The target is molybdenum cofactor cytidylyltransferase from Thiohalophilus.

Target sequence: MSPVTGILLAAGQSRRFGRNKLLQPLSNQVPMVAQAARKLKAVLPESVAVVGPDDPRTAELLEAEGLQVVINPQPETGMGCSLACAVRASHDAPGWLITLGDMPWIDKQTTRAIATALQLPRDIIAPLYGDRRGHPVGFGSAYVRDLLALDGDHGARPILNANPQHLTLVSVNDPGVLRDVDYPEDMSSSEF

Starting nanobody, numbered sequentially along the chain: QVQLQESGGGLVMTGGSLRLSCAVSGRTFDRLLMAWFRQAPGKEREFVSGMLISNGKPYSADSVKDRFTISRDKTKNTVYLQMNSLKPEDTAVYYCAALRLLGVDHTPAESLYYYWGQGTQVTVSS

The predicted pose of the binder on its target:
Amino acid sequence: MSPVTGILLAAGQSRRFGRNKLLQPLSNQVPMVAQAARKLKAVLPESVAVVGPDDPRTAELLEAEGLQVVINPQPETGMGCSLACAVRASHDAPGWLITLGDMPWIDKQTTRAIATALQLPRDIIAPLYGDRRGHPVGFGSAYVRDLLALDGDHGARPILNANPQHLTLVSVNDPGVLRDVDYPEDMSSSEF
Amino acid sequence: QVQLQESGGGLVMTGGSLRLSCAVSGRTFDRLLMAWFRQAPGKEREFVSGMLISNGKPYSADSVKDRFTISRDKTKNTVYLQMNSLKPEDTAVYYCAALRLLGVDHTPAESLYYYWGQGTQVTVSS
Repeated sequence: MSPVTGILLAAGQSRRFGRNKLLQPLSNQVPMVAQAARKLKAVLPESVAVVGPDDPRTAELLEAEGLQVVINPQPETGMGCSLACAVRASHDAPGWLITLGDMPWIDKQTTRAIATALQLPRDIIAPLYGDRRGHPVGFGSAYVRDLLALDGDHGARPILNANPQHLTLVSVNDPGVLRDVDYPEDMSSSEF
Repeated sequence: QVQLQESGGGLVMTGGSLRLSCAVSGRTFDRLLMAWFRQAPGKEREFVSGMLISNGKPYSADSVKDRFTISRDKTKNTVYLQMNSLKPEDTAVYYCAALRLLGVDHTPAESLYYYWGQGTQVTVSS
């Protein structure tokens, strides 16, 4: 059984930091996006990252982490278009596991559990922490056309909403599946 | 698709027993968390008992854990609720519910259950 393709979305806006937040170092001095990439790559060695056209630093960093970088030439068109770019580059994959560059705290064991649960072409797999669904989210190959047709700011949520009967939840004890970094103060907490 | 069909409800005297059944259609029985909920007149629906089908691990509300037993038959794709020592306060509509779930470290909230049966009435008389 061929492994699924990891997708790391890294083309988003970072103006809330005043600079590219994905390049900001975490408390361990690793750039945010590099930490997210390492955790994904540790489980899915054939992974694709999506970067914006004017961000060569992020592209170089993600290539150094071993990810295939693709460019979304119009990142303002939203996360859906970024996902479509990644799927276009990996069209023949048996499935995709989607994560975000601003979510560096997802445990690799969570990512492995989602990837392992993704068995059938019509599977959709997501982690559950408490009563909340998080990331990463896996899609089987039956969704290739739906993923290629995505646009807008909601990522793959339209596909999830249209296919609840195919969603399988994986209960995890990993709060990192819900934790993104939105503001500089999120990075300075000693509690991380 | 998952479809759920309950049976086995009815009228029973205090102290008696009933067994509810929930037949599950579809090929994904082994990926389900199955649960029984109940709703008494004028009350909110509440969790009764559940089971992760893959490993047979049961979970029960404290109010029923010594009297009700959930079980499964994988060859018939069916979940059962054996209700013993019934009391008038057990009178309710009992619903079978399911969600596709792997790994369980707590009882999921009712809102996460996607599949629901139509319900079966249990009436416990004095």

All structures and binding effects described here come from computation rather than measurement.

## Round 1: Leu99Pro

Binder Leu99, in CDR3, grazes target Leu169. Following Leu99Pro, the target is predicted to be bound far worse than by the reference, here the starting design. No reliable binding mode emerges. Proline restricts the backbone and probably distorts the adjoining segment, which pairs with a target strand.

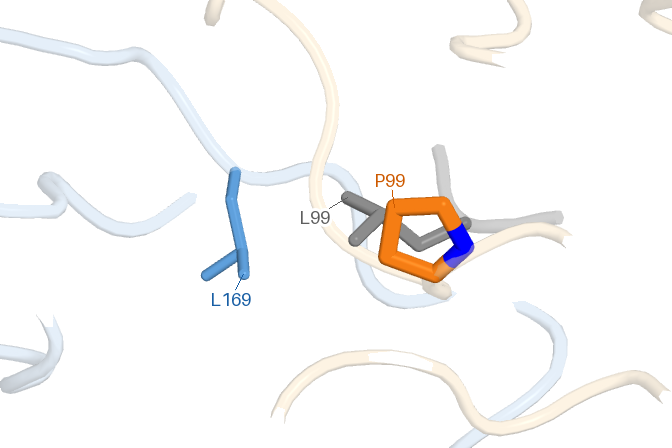
Leu99Pro beside target Leu169, overlaid on the earlier pose, with the old side chain gray, the new one orange and the target blue. Only one of the repeated predictions is pictured each time, with dashes for its possible hydrogen bonds; the text follows the consensus of the predictions, so the two can differ.

## Round 2: Arg100Ile

Binder Arg100 hydrogen-bonds to the backbone of target Gln165, rests against Leu167 and Thr168, and pairs its own backbone with Leu169. With Arg100Ile, the binder is expected to bind less tightly. Only the Thr168 contact and backbone pairing survive here, and binder Arg31 loses its bond to target Ala117. Isoleucine probably lacks the necessary reach and polar tip.

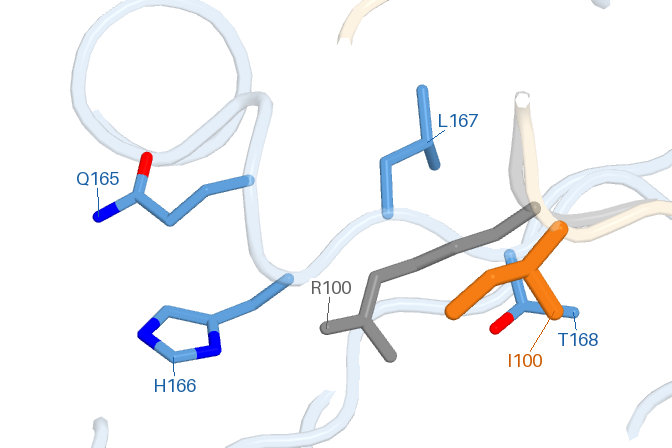
Arg100Ile with target residues Gln165 to Thr168.

## Round 3: Leu112Val and Tyr114Met

In CDR3, Leu112 lies against target Leu128 and Asp131, and Tyr114 against target Pro164 and Gln165. Following Leu112Val and Tyr114Met, the modelled complex shows severely impaired binding. Its geometry is uncertain. Lost packing is a plausible cause, but this round cannot separate the two changes.

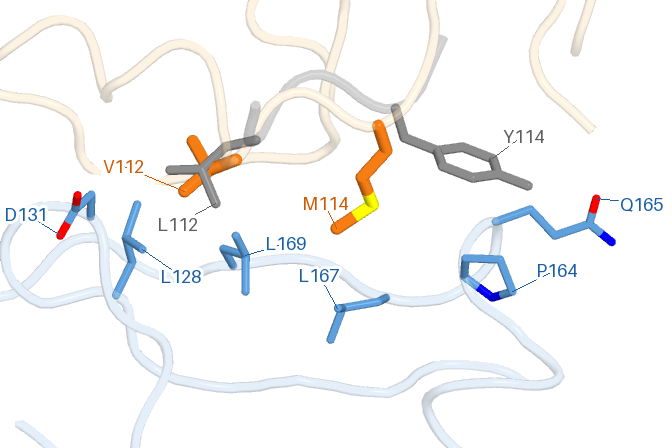
Leu112Val and Tyr114Met with target Leu128, Asp131, Pro164, Gln165, Leu167 and Leu169.

## Round 4: Leu112Thr

This change alters only binder Leu112, the neighbor of target Leu128 and Asp131. Following Leu112Thr, the target is predicted to be bound far worse than by the reference. The binder cannot be placed reliably. Threonine, like valine, is short and branches near the backbone, suggesting that leucine's longer hydrocarbon matters.

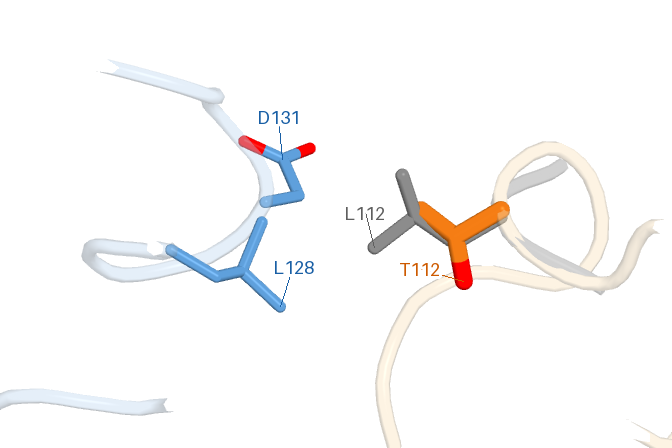
Leu112Thr with target Leu128 and Asp131.

## Round 5: Leu101Gln

Binder Leu101 makes a hydrophobic contact with Leu169 on the target strand. With Leu101Gln, the binder is expected to bind less tightly. No dependable pose is found. A polar amide is probably a poor partner for this nonpolar patch.

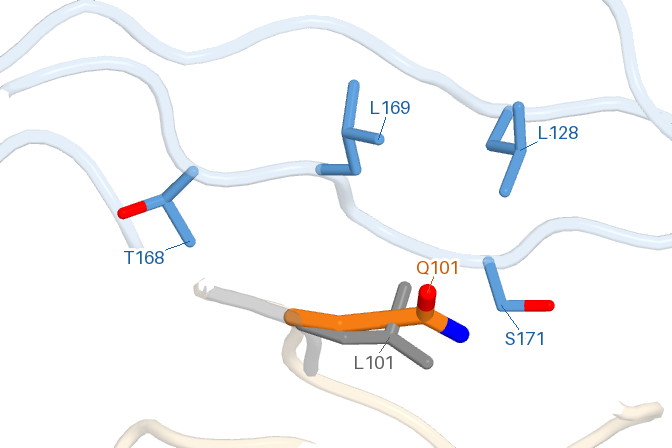
Leu101Gln with target Leu128, Thr168, Leu169 and Ser171.

## Round 6: Tyr114Gln

Binder Tyr114 leans on Pro164 and Gln165 in a target helix. Following Tyr114Gln, the modelled complex shows essentially unchanged binding. Glutamine merely brushes target Pro164 and Leu167, so the aromatic ring appears dispensable. The reference keeps tyrosine.

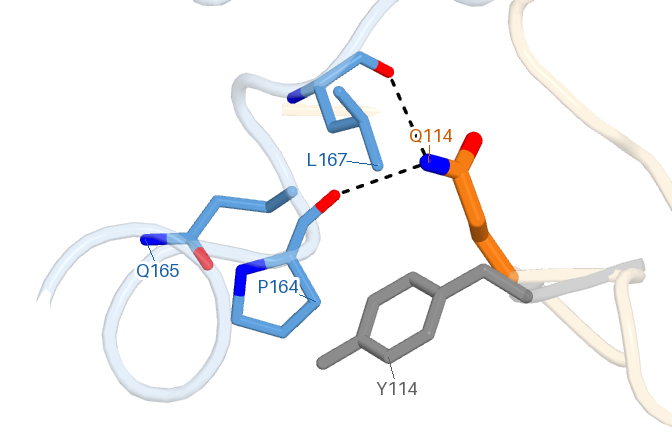
Tyr114Gln with target Pro164, Gln165 and Leu167.

## Round 7: Arg100Trp

Binder Arg100 spans target Gln165 and Leu167 to Leu169. Following Arg100Trp, the target is predicted to be bound worse than by the reference. Tryptophan preserves these contacts, but binder Arg31, in CDR1, loses its bond to target Ala117 and salt bridge with Asp123. The local contacts do not explain the decline; position 100 may prefer a flexible, positive side chain.

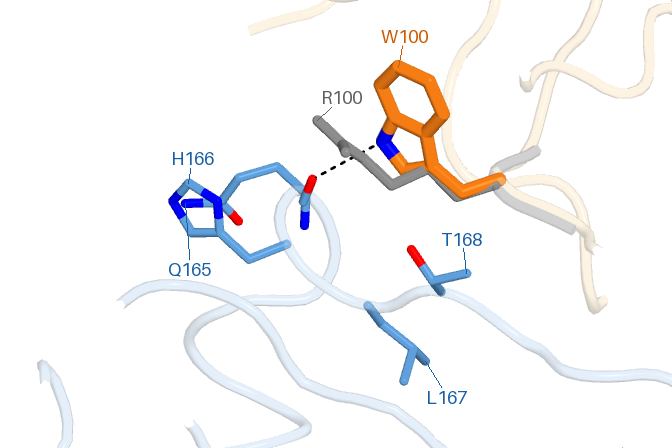
Arg100Trp with target residues Gln165 to Thr168.

## Round 8: Leu102Ile

Binder Leu102 sits against target Thr168 and Val170, while its backbone hydrogen-bonds to Leu169 and Ser171. With Leu102Ile, the binder is expected to bind more tightly, and this design becomes the reference. The local contacts persist, and isoleucine's preference for extended strands may steady the pairing. Binder Arg31 again loses its links to target Ala117 and Asp123, so these appear inessential.

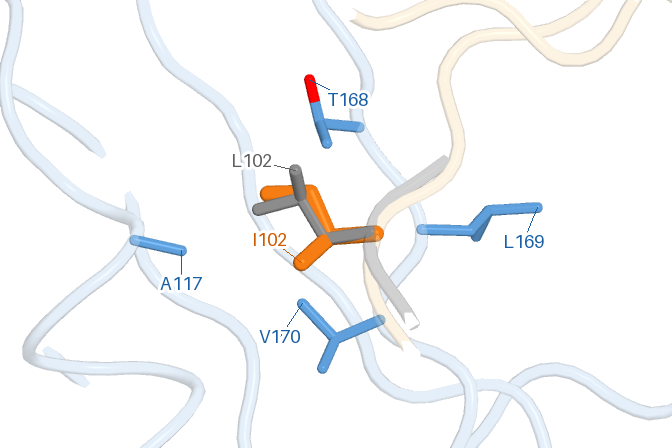
Leu102Ile with target Ala117, Thr168, Leu169 and Val170.

## Round 9: Arg100Lys

Binder Arg100 still bonds to the backbones of target Gln165 and Leu169 and contacts Leu167 and Thr168. Following Arg100Lys, the modelled complex shows about the same binding. Lysine gives up only the Leu167 contact, consistent with a long, positive side chain being sufficient. The reference is unchanged.

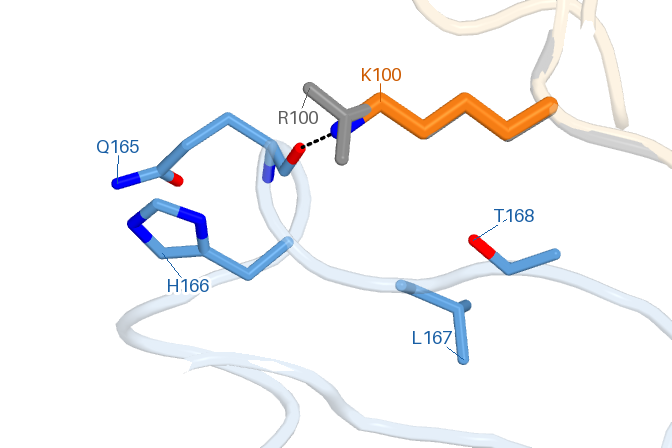
Arg100Lys with target residues Gln165 to Thr168.

## Round 10: Gly103Ser

Binder Gly103 lightly touches Ser171 on the target strand. Following Gly103Ser, the target is predicted to be bound worse than by the reference. The new serine bonds to the Ser171 backbone, binder Arg31 regains its links, and Ile102 reaches target Ala117. However, Ile102 loses its backbone pairing with Ser171. Glycine may permit a loop shape that other residues strain.

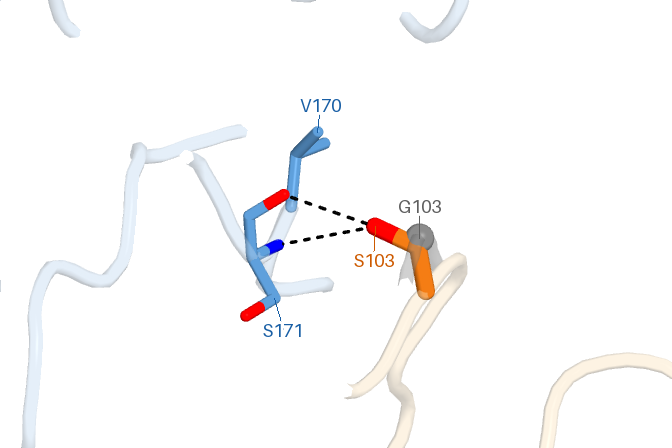
Gly103Ser with target Val170 and Ser171.

## Round 11: Gly103Pro and Tyr115Lys

Binder Gly103 skims target Ser171, while binder Tyr115 lies against target Gln165 and bonds to its backbone. With Gly103Pro and Tyr115Lys, the binder is expected to bind much less tightly. Proline presses against Ser171, but lysine finds no lasting partner, and contacts gained by binder Gln1, Arg100 and Asp105 do not compensate. Either loop stiffening or loss of the tyrosine could be responsible.

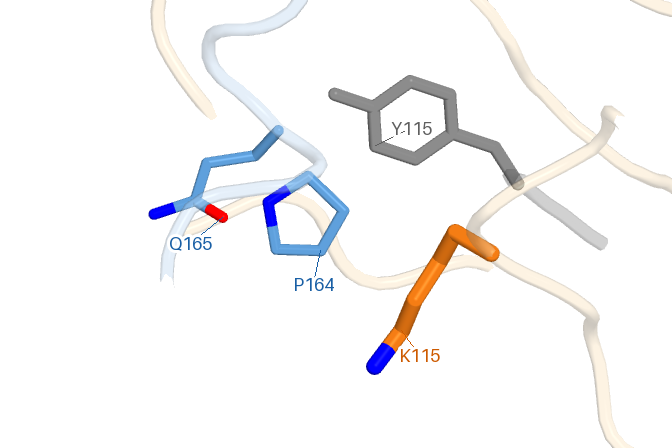
Tyr115Lys with target Pro164 and Gln165.

## Round 12: Pro108Ser

Binder Pro108, in CDR3, has only a glancing contact with Asp131 in a target loop. Following Pro108Ser, the modelled complex shows improved binding, making this the new reference. Serine is equally peripheral, but binder Leu99 settles onto target Leu169, and Ile102 and Asp105 gain contacts with Ser171. Meanwhile, binder Ala109 leaves target Asp131, and Leu112 leaves Leu128. Removing proline may let CDR3 fit the strand more closely.

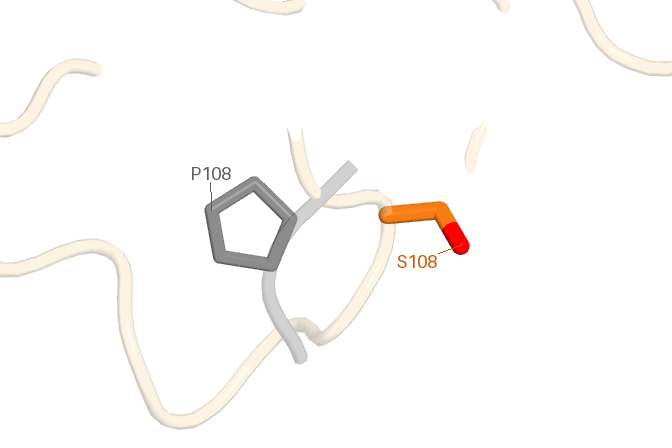
Pro108Ser, with the old binder overlaid on the new pose and no target residue close enough to draw.

## Round 13: Thr107Lys and Tyr115Asp

Binder Thr107 hydrogen-bonds to target Asp131, and binder Tyr115 holds target Gln165 through packing and a bond to its backbone. Following Thr107Lys and Tyr115Asp, the target is predicted to be bound far worse than by the reference. No trustworthy pose results. Both pairs that replace Tyr115 fare badly, hinting at its importance, although neither isolates it.

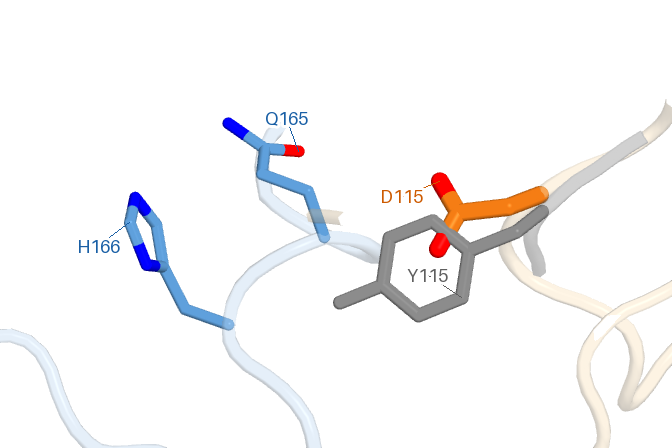
Tyr115Asp with target Gln165 and His166, overlaid on the earlier pose.

## Round 14: Arg100Lys and Asp105Ser

Binder Arg100 now bonds to target Gln165, His166, Thr168 and Leu169, while binder Asp105 rests on target Ser171. With Arg100Lys and Asp105Ser, the binder is expected to bind more tightly, and both changes enter the reference.

Lysine keeps the Gln165 and Leu169 bonds and lies against Thr168. Serine grazes target Leu128 and Ser171, binder Ala109 returns to Asp131, and Ile102 drops a bond to Ser171. Removing a negative charge near target Asp131 may help. Lysine alone was neutral in an earlier reference, but the serine change is never isolated.

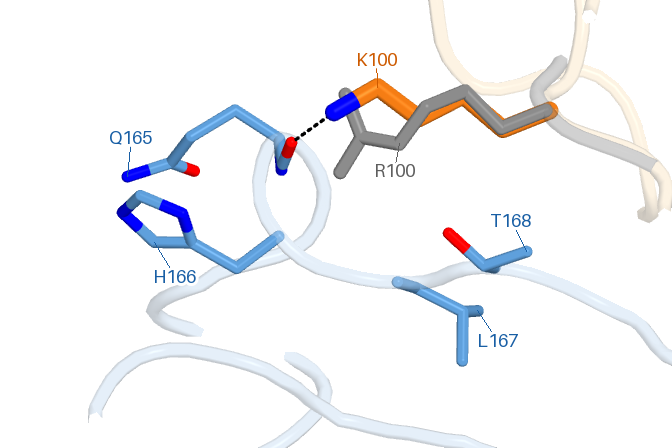
Arg100Lys with target residues Gln165 to Thr168.

## Round 15: Gly103Ser

In the current reference, binder Gly103 still only brushes target Ser171. Following Gly103Ser, the modelled complex shows severely impaired binding. Binder Ser103 and Ser105 both engage Ser171, but Val104 loses its backbone bond to that residue, and Leu99 leaves target Leu169. As before, a side chain here seems to disturb neighboring backbone bonds.

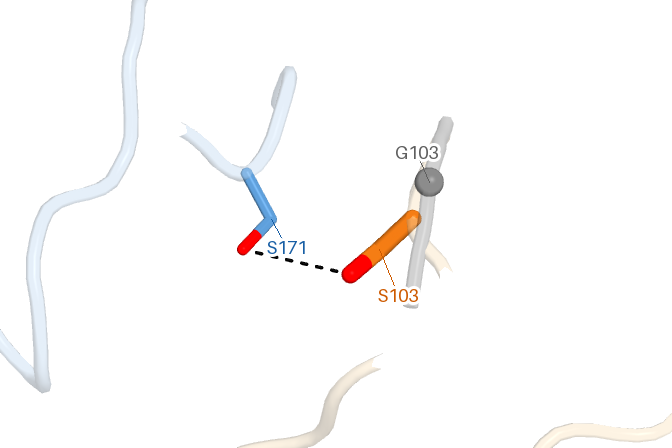
Gly103Ser with target Ser171.

## Round 16: Ser54Ala and Val104Asp

Binder Ser54, in CDR2, has no persistent target contact, while the backbone of binder Val104 bonds to target Ser171. Following Ser54Ala and Val104Asp, the target is predicted to be bound about as well as by the reference, which is retained. Alanine stays clear of the target, and aspartate only skims Ser171. Binder Ile102 and Ser105 gain bonds to Ser171, perhaps offsetting both that loss and a lost bond from binder Tyr114 to target Arg133.

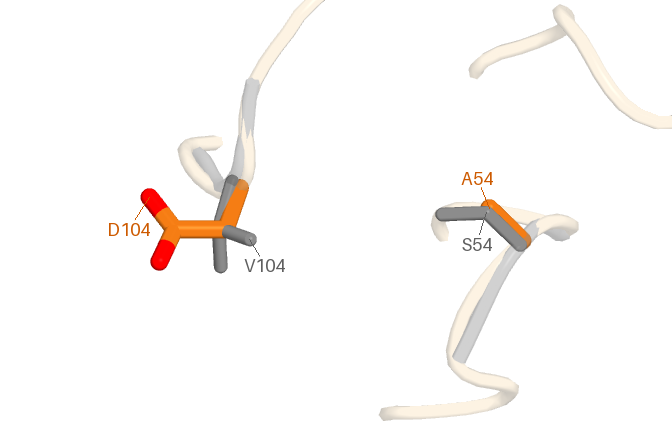
Val104Asp and Ser54Ala, with no target residue close enough to draw.

## Round 17: Ser105Trp

Binder Ser105 makes faint contact with target Leu128 and Ser171. With Ser105Trp, the binder is expected to bind about as tightly, so the reference stands. Tryptophan covers target Leu128, Gly130 and Asp131 and hydrogen-bonds to Asp131. Binder Leu112 regains target Leu128, but Leu99 loses Leu169. The site apparently accommodates bulk without rewarding it.

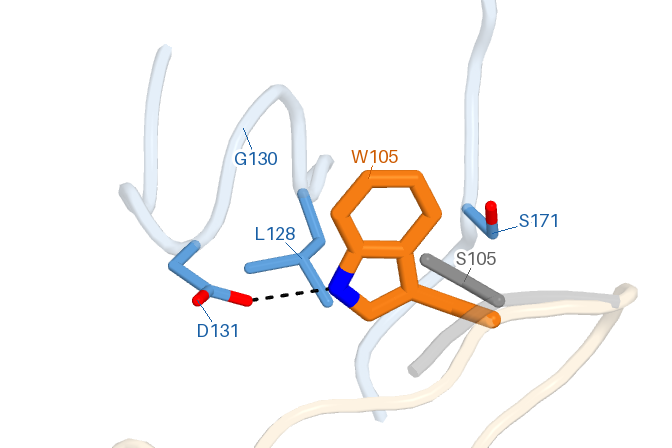
Ser105Trp with target Leu128, Gly130, Asp131 and Ser171.

## Round 18: Leu101Pro

Binder Leu101 rests on target Leu169, between the strand-pairing binder residues Lys100 and Ile102. Following Leu101Pro, the modelled complex shows drastically impaired binding. The binder's position becomes uncertain. Proline probably both removes leucine's hydrophobic reach and bends the paired backbone.

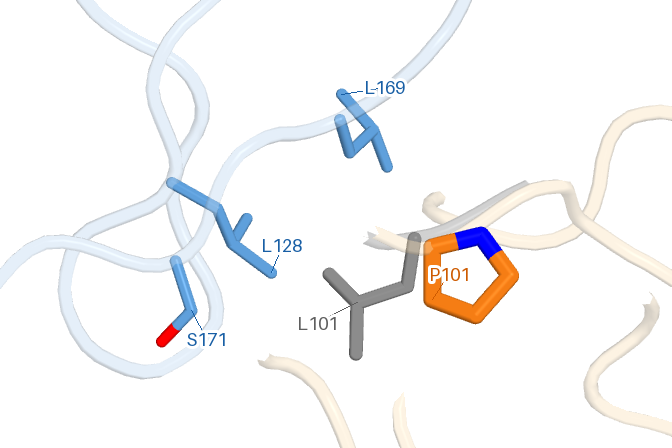
Leu101Pro with target Leu128, Leu169 and Ser171.

## What the predictions favor

The best design is that of round 14, carrying Arg100Lys, Leu102Ile, Asp105Ser and Pro108Ser. It is predicted to bind far better than the starting nanobody, with a confidently modelled interface.

Final sequence: QVQLQESGGGLVMTGGSLRLSCAVSGRTFDRLLMAWFRQAPGKEREFVSGMLISNGKPYSADSVKDRFTISRDKTKNTVYLQMNSLKPEDTAVYYCAALKLIGVSHTSAESLYYYWGQGTQVTVSS

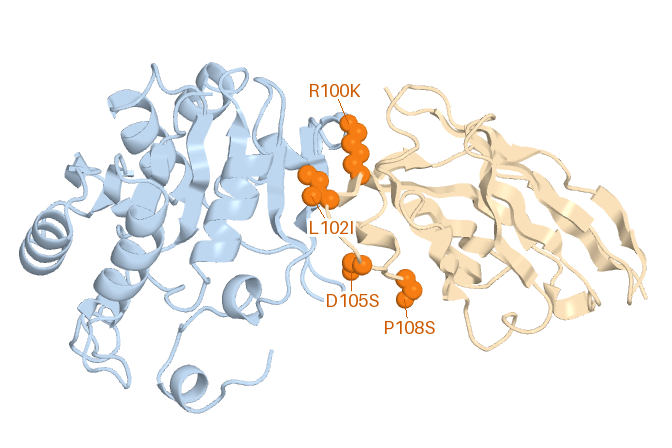
The final complex, with the target pale blue, the binder pale orange and the changed side chains as orange spheres.

The predictions favor a CDR3 that pairs its backbone with target Leu169 and Ser171. Along this segment, binder Leu99 and Leu101 cover Leu169, lysine or arginine at 100 reaches the Gln165 backbone, and isoleucine at 102 lies over Thr168 and Val170. Glycine is preferred at 103 and serine over proline at 108, while 105 accepts uncharged side chains of very different sizes.

On the flanks, binder Thr107 and Leu112 meet target Asp131, and Tyr115 holds Gln165. Leucine at 112 appears important, the case for Thr107 and Tyr115 rests on paired changes, and 114 tolerates glutamine. The predictions argue against proline at 99 or 101, a polar replacement at 101, isoleucine or tryptophan at 100, any tested side chain at 103, and short, branched residues at 112.